Side-chain changes in a minibinder against a barstar domain protein

The target was a barstar (barnase inhibitor) domain-containing protein from Betaproteobacteria.

Target sequence: MRTESPMKNAIHSFKTESTLTLDLKGVRSKKALMEALGTSLKLPKHYGQNWDAFADCVMDADWAKAAGYTVLVLDSAAAQKRFGEDWDTLTDILEEACDWWGERDKAFHVVMA

Starting minibinder: GIIRLPIKSGKKRIELEINSSPEASAESLQRALSELAEKLGLPEFARALEGKSPEDLKEAVDRAFEEGLLSDSEAEFFMALLDFVEKMLSQ

Folding the sequences together gives this model.
């Protein structure tokens, strides 16, 4: 049950668009995966739903307007087994984004859960 | 058991390791967060976590943010991580 502390609620409602949750539970096809990426990471509507488009979006300054980002990837062990090489590609791109933004003084954290 | 969460932050690869047994999890969580803060270059925040119970960890993040020890995005990162780990430990 939530506490009624107004200060904690105000701090938790600081909307840094910096925390993004990619919940892969129930995502069972590459098409569903590409759609989940677009929705969960708030990619622009022109996102072409392929790996090159995904990489371009998450390493694009027009997308990365917040001071920093945290991407929580949920159901990771099951998703790794389910998607195989596509999981490897996803994680490679997310890790590349960490390096890319780190070199540009923007915090980018990926948590595999 | 042991919960291991791979975290990539910039060029750093950090594995957060938490003992999930009921008797060890509180101290293990505090120590894991303090070590993470150290590795992320936040030693003053790491010291602020010393001795905190799990109930007090979120308040410690809020206080550190208010005191300028954490940026907005760092505070959000630690809050998101705490929310997630608490869900894992409650299962």
């Amino acid at each position: 049950m939530r506490t009624e502390s107004p200060m904690k609620n105000a701090i938790h409602s600081f909307k840094t668009e910096s925390t993004l949750t990619l919940d892969l539970k129930g995502v069972r096809s590459k098409k569903a995966l590409m759609e989940a990426l677009g929705t969960s990471l708030k990619l622009p509507k022109h996102y072409g739903q392929n790996w090159d488009a995904f990489a371009d979006c998450v390493m694009d300054a027009d997308w990365a307007k917040a001071a920093g980002y945290t991407v929580l990837v949920l159901d990771s062990a099951a998703a790794q087994k389910r998607f195989g090489e596509d999981w490897d590609t996803l994680t490679d791109i997310l890790e590349e984004a960490c390096d890319w933004w780190g070199e540009r003084d923007k915090a980018f954290h990926v948590v595999m859960a | 058991g042991i919960i291991r969460l791979p975290i990539k932050s910039g060029k750093k690869r950090i594995e957060l390791e938490i003992n999930s047994s009921p008797e060890a999890s509180a101290e293990s969580l505090q120590r894991a967060l303090s070590e993470l803060a150290e590795k992320l270059g936040l030693p003053e925040f790491a010291r602020a976590l010393e001795g905190k119970s799990p109930e007090d960890l979120k308040e410690a993040v809020d206080r550190a943010f208010e005191e300028g020890l954490l940026s907005d995005s760092e505070a959000e990162f630690f809050m998101a991580l705490l929310d997630f780990v608490e869900k894992m430990l409650s299962q």

All structures and binding outcomes here were computed predictions, not measurements.

The first mutant carried R13S, in the binder's second strand, and the model said it weakened the interface. R13 had formed a salt bridge with the target's E95, which a short, neutral serine cannot replace. No reliable bound structure emerged, and the starting design remained the incumbent, the best so far.

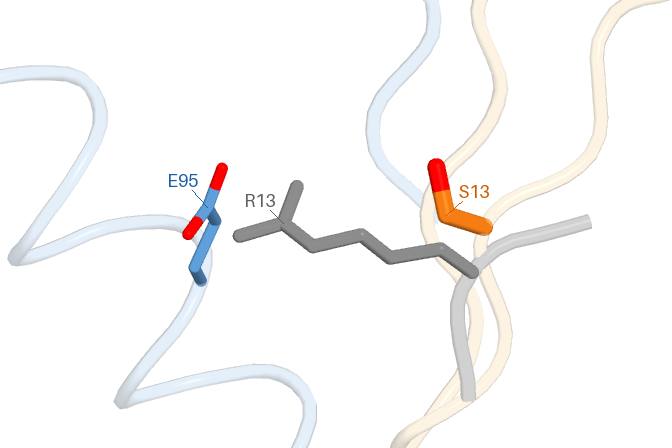
R13S beside target E95, with the old side chain gray, the new one orange and the target's residues blue. Only one of the repeated predictions is pictured each time, with dashes for its possible hydrogen bonds; some don't hold up in repeat predictions, and the text doesn't count them.

K8N, in the binder's first strand, gave about the same predicted affinity and was not kept. Asparagine preserved the backbone hydrogen bond to target V110 but gave up lysine's packing against E95 and C98 and its salt bridge with D99. The binder's R13 picked up a bridge to target D99, which may have compensated.

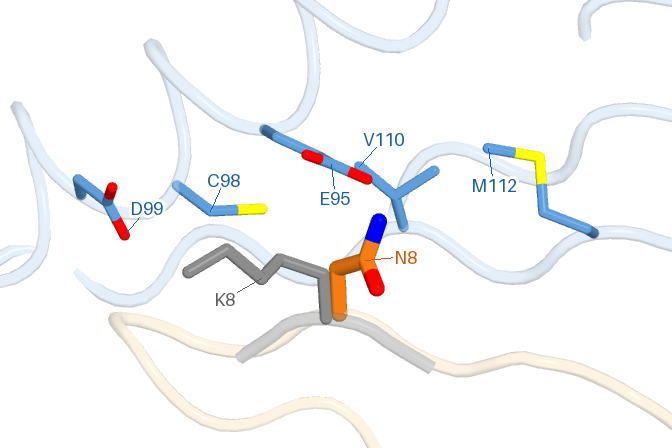
K8N with target E95, C98, D99 and V110.

For S9E, one position along, the prediction was a large setback. Serine had rested against the target's H109 and hydrogen-bonded to it, whereas the mutant could not be placed with confidence. A longer, charged side chain probably fitted poorly so close to the target's strand.

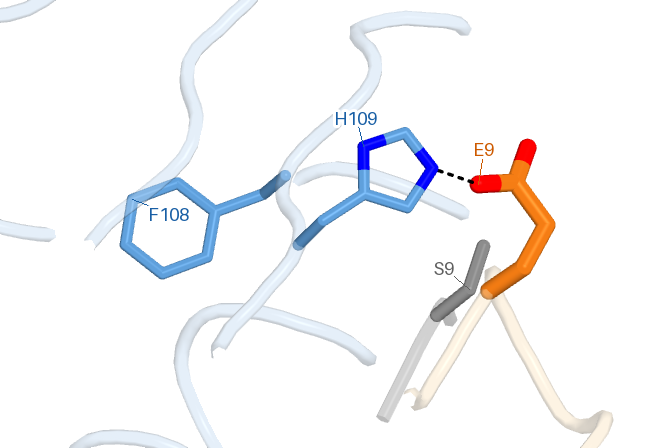
S9E with target F108 and H109.

E76N, in the binder's fourth helix, was modelled as probably indistinguishable from the incumbent and was set aside. Glutamate's contact with target T16 gave way to packing against E17 and a hydrogen bond to T19, apparently an even trade.

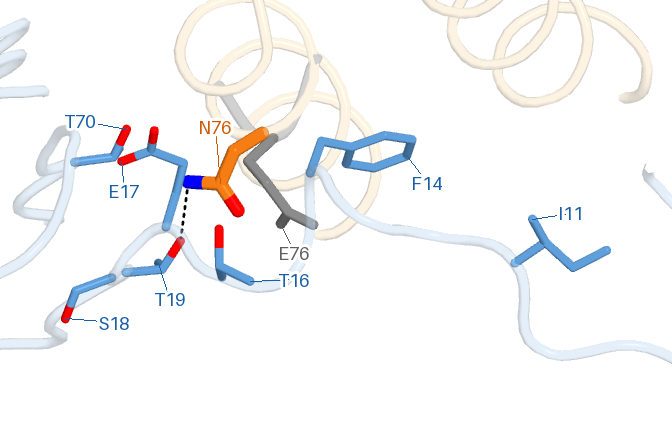
E76N with target T16, E17 and T19.

Introduced into the binder's second strand, R13H was a setback for predicted binding. As with serine, no dependable complex emerged. Histidine is shorter than arginine and mostly uncharged, so it was probably a poor partner for the target's E95.

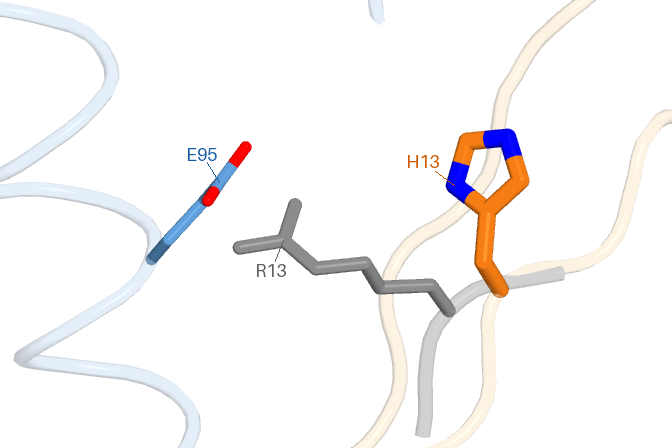
R13H beside target E95.

D72E, in the fourth helix, was predicted to make the design bind better, and this mutant became the incumbent. Aspartate had made no consistent contact, but glutamate lay against the target's F14, as the binder's E76 now did too. The charge was unchanged, so the extra reach toward that aromatic ring may have helped.

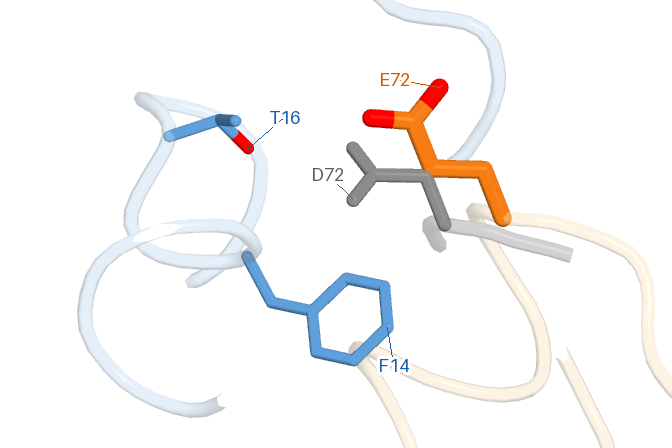
D72E with target F14 and T16.

The model said F65I, in the binder's third helix, left binding about as strong, and the incumbent stood. Phenylalanine had touched target F14, while isoleucine found no steady partner, and the binder's M79 also left that ring. Those contacts seemed dispensable in this design.

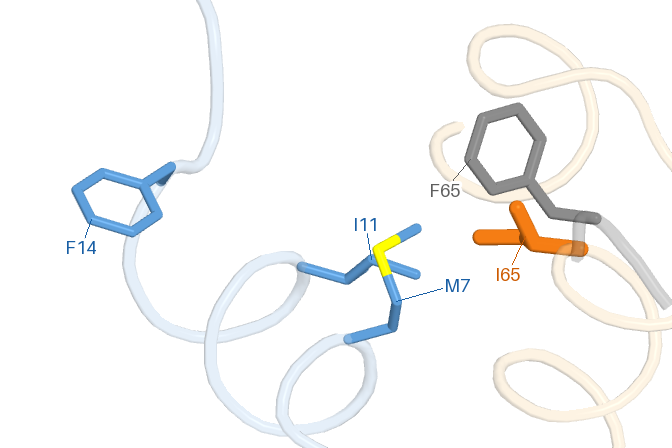
F65I with target M7, I11 and F14.

L5Q, in the binder's first strand, brought a large loss of predicted affinity. Leucine had sat against the target's A113, and with glutamine the binding arrangement became uncertain. A polar amide was probably costly to bury on this nonpolar patch.

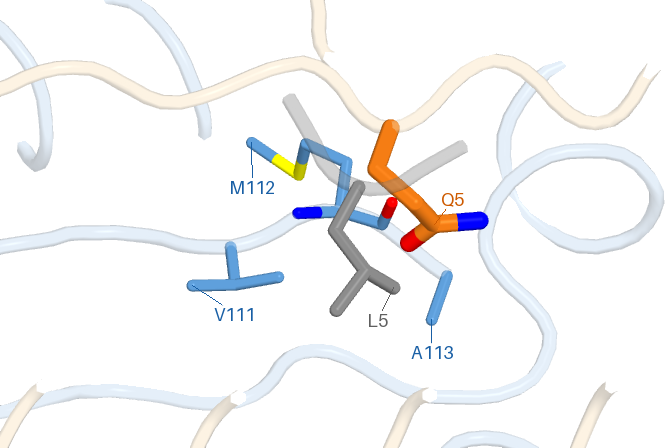
L5Q with target V111, M112 and A113.

For E76N, now made alongside D72E, the computed result was an improvement, and it was carried forward. Asparagine stayed against target F14, added packing with E17, and hydrogen-bonded to T19 in place of S18. Nearby, the binder's E72 and S73 gained hydrogen bonds to target T16 and E17, respectively. The same change had been neutral earlier, so its value apparently depended on binder position 72, a helical turn away.

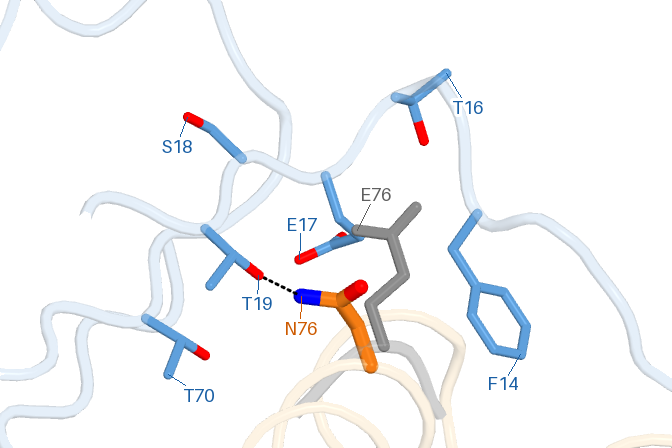
E76N with target F14, E17, S18 and T19.

R13F, in the binder's second strand, was predicted to be far looser than the incumbent. Phenylalanine lost the salt bridge to target E95 and made no lasting contact in return. Together with serine and histidine, it suggested that this position needed a long, positive side chain.

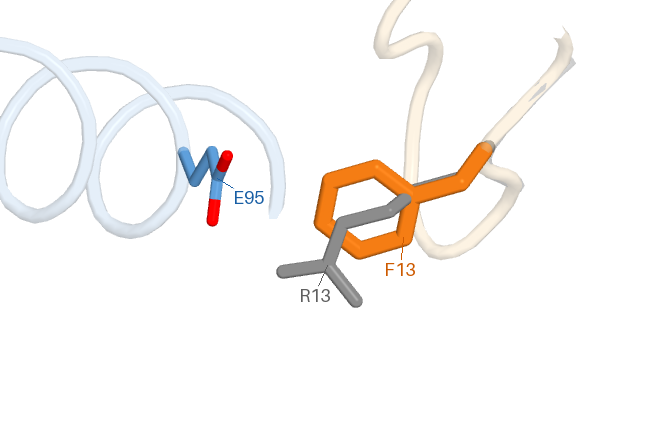
R13F beside target E95.

Introduced into the binder's first strand, K8F improved predicted binding and joined the incumbent. The ring kept lysine's packing with target E95 and C98 and also reached T91, V110 and M112, while the backbone bond to V110 held. Lysine's salt bridge to target D99 went, but the binder's K11 took it over and G10 added a backbone hydrogen bond there. The ring probably filled a largely nonpolar groove between the target's helix and strand.

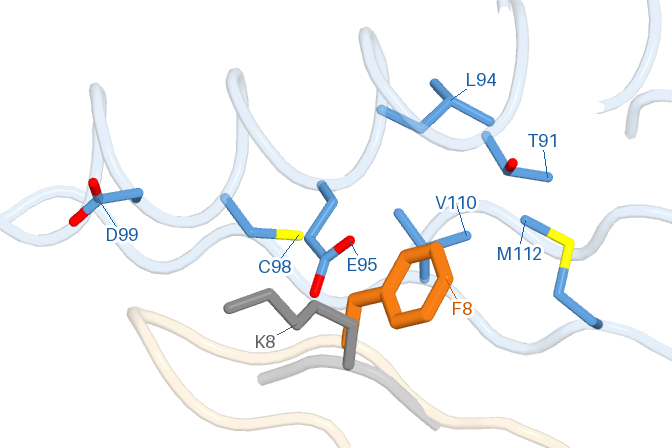
K8F with target T91, E95, C98, D99, V110 and M112.

With D62R in its third helix, the design was expected to bind much as before, and the change was not adopted. Aspartate had nestled against target M7, I11 and H12 and hydrogen-bonded to the H12 backbone, whereas arginine only grazed I11. The contacts did not explain why losing so much cost so little.

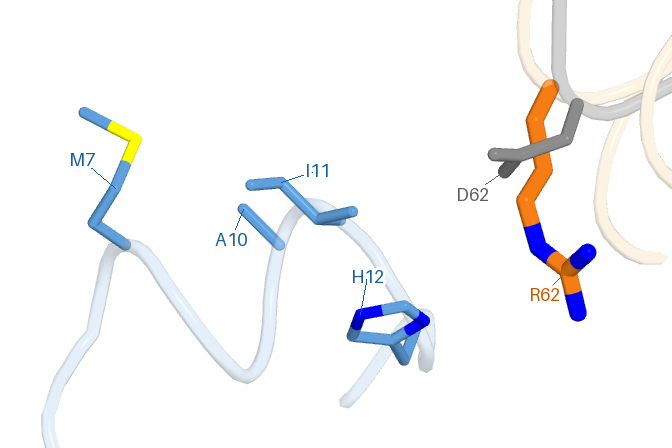
D62R with target M7, I11 and H12.

According to the model, S73N in the binder's fourth helix greatly weakened the interface. Serine's hydrogen bond to target E17 was replaced by bonds to the backbone of A67 and G68 and packing against A67 and A107. The binder's E72 also lost its bond to target T16. Making room for the larger side chain may have shifted the helix.

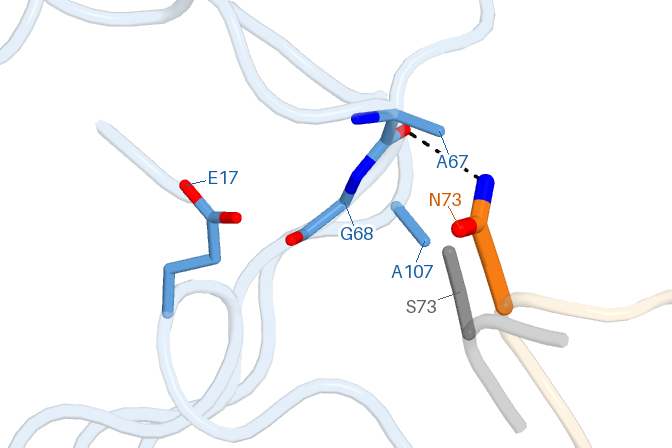
S73N with target E17, A67, G68 and A107.

D62E, in the binder's third helix, lowered predicted affinity. Glutamate left target M7, I11 and H12 for F14, while the binder's E72 lost touch with that ring. Arginine had given up target H12 without penalty, so the rearrangement around F14 may have mattered more, though the cause remained uncertain.

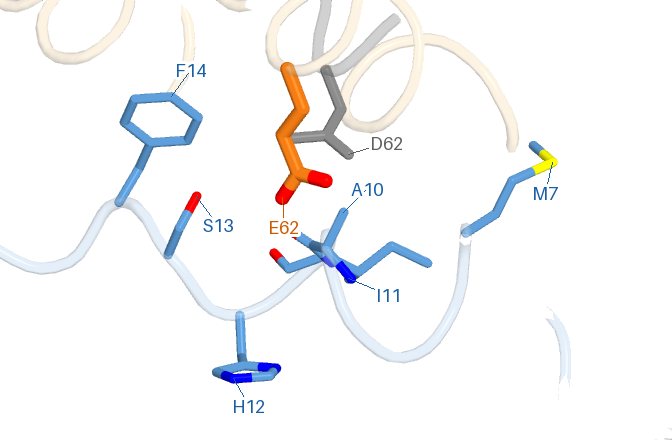
D62E with target M7, I11, H12 and F14.

The computed verdict on F8I, in the binder's first strand, was a large setback. Isoleucine retained most of the ring's partners but did not reach target T91, and the backbone bond between binder G10 and target D99 disappeared. A smaller, branched side chain probably filled the groove less well.

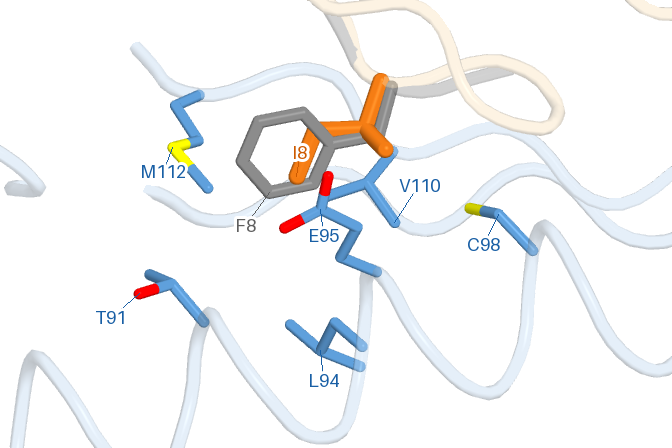
F8I with target T91, E95, C98, V110 and M112.

S73Y, in the binder's fourth helix, was modelled as much looser than the incumbent. Tyrosine lay against target G68, Y69, A107 and H109, with hydrogen bonds to T70, H109 and the Y69 backbone. Like asparagine, however, it lost serine's bond to target E17 and disturbed neighboring contacts along that loop. Its new contacts apparently could not make up for a poorer fit.

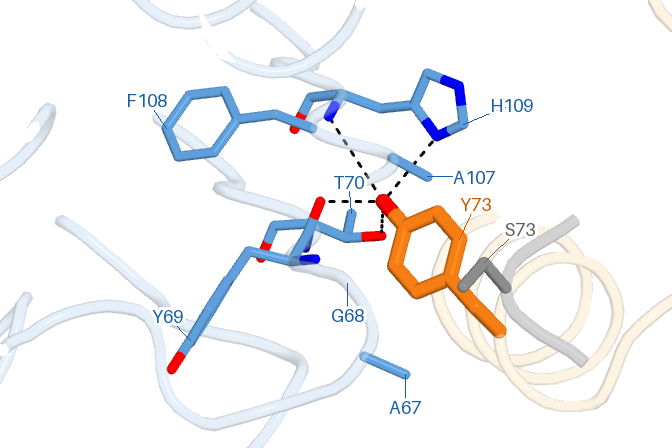
S73Y with target G68, Y69, T70, A107 and H109.

Placed in the binder's first strand, F8L was a major setback for predicted binding. Leucine reached target L94 but lost T91 and C98, and binder G10 again lost its bond to target D99. As with isoleucine, being hydrophobic seemed insufficient without the broad, flat ring.

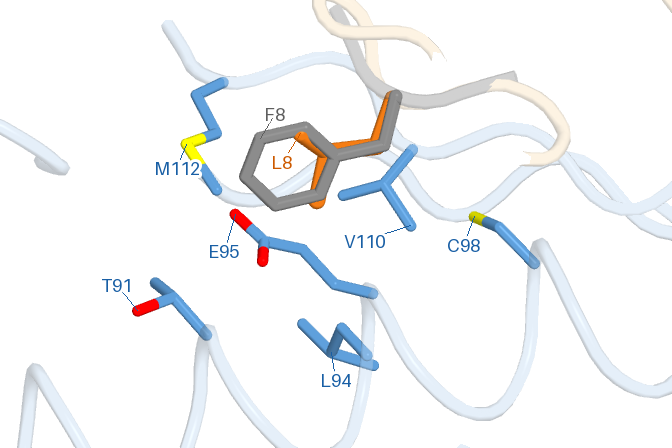
F8L with target T91, L94, C98 and V110.

F84L, in the fourth helix, made the design bind better in the prediction and was kept. Leucine gave up phenylalanine's contact with target L74 but stayed on A113, which the binder's M88 now touched as well. The smaller side chain may have let this end of the helix settle closer.

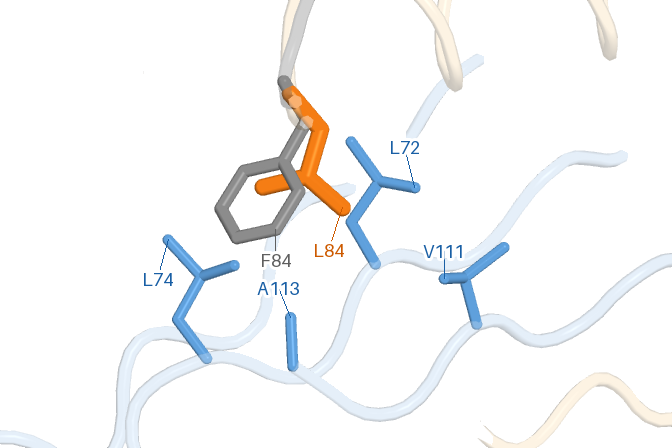
F84L with target L74 and A113.

The model said E72G, in the same helix, left binding essentially unchanged, so glutamate stayed. Glycine only brushed target F14 and E17. It lost the packing against F14 and the hydrogen bond to T16, but also removed a negative charge from beside E17, and these effects may have cancelled.

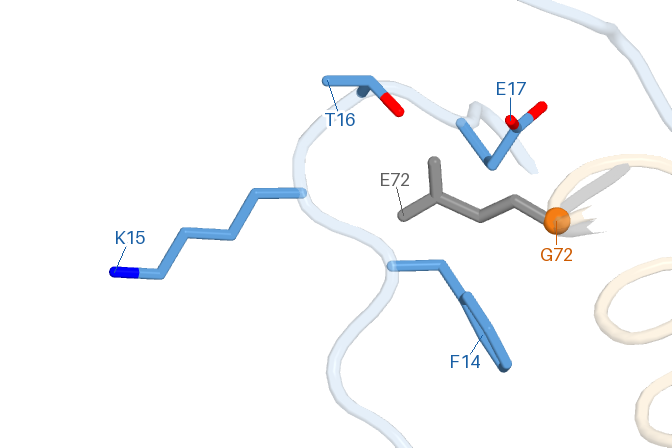
E72G with target F14, T16 and E17.

The best design overall combined K8F, D72E, E76N and F84L. It was predicted to bind far better than the start, with a confidently modelled interface.

Final sequence: GIIRLPIFSGKKRIELEINSSPEASAESLQRALSELAEKLGLPEFARALEGKSPEDLKEAVDRAFEEGLLSESEANFFMALLDLVEKMLSQ

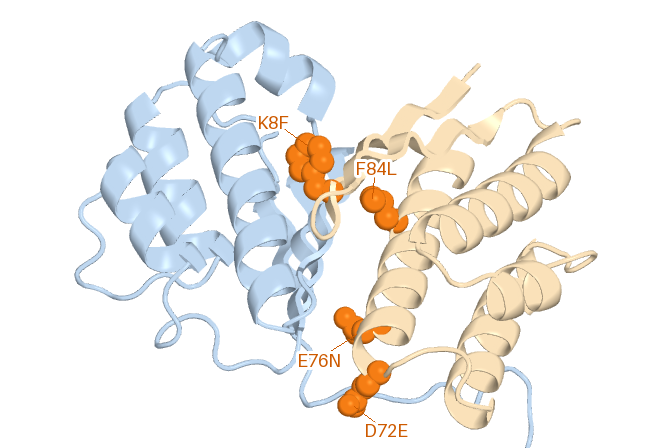
The final complex, with the target pale blue, the binder pale orange and the side chains that differ from the start as orange spheres.

The predictions favored a binder whose first strand paired with the target's, through backbone hydrogen bonds from binder P6 and F8 to target M112 and V110. Along that strand, they preferred a nonpolar leucine at position 5 against target V111 and A113, an aromatic ring at 8 between the target's helix and strand, and a small serine at 9 bonded to target H109. Just beyond, the binder's positive K11 and R13 met the target's acidic E95, D99 and E103.

In the binder's fourth helix, they favored a small hydrogen-bonding residue at 73 for target E17, asparagine at 76 for target T19 once D72 had been replaced, and leucine over phenylalanine at 84. Binder positions 62, 65 and 72 each tolerated a very different side chain, although aspartate beat glutamate at 62 and the reverse held at 72.

The changes to avoid, by these predictions, were glutamine at binder position 5, isoleucine or leucine in place of the ring at 8, glutamate at 9, loss of the positive charge at 13, and extra bulk at 73, even when it brought more contacts.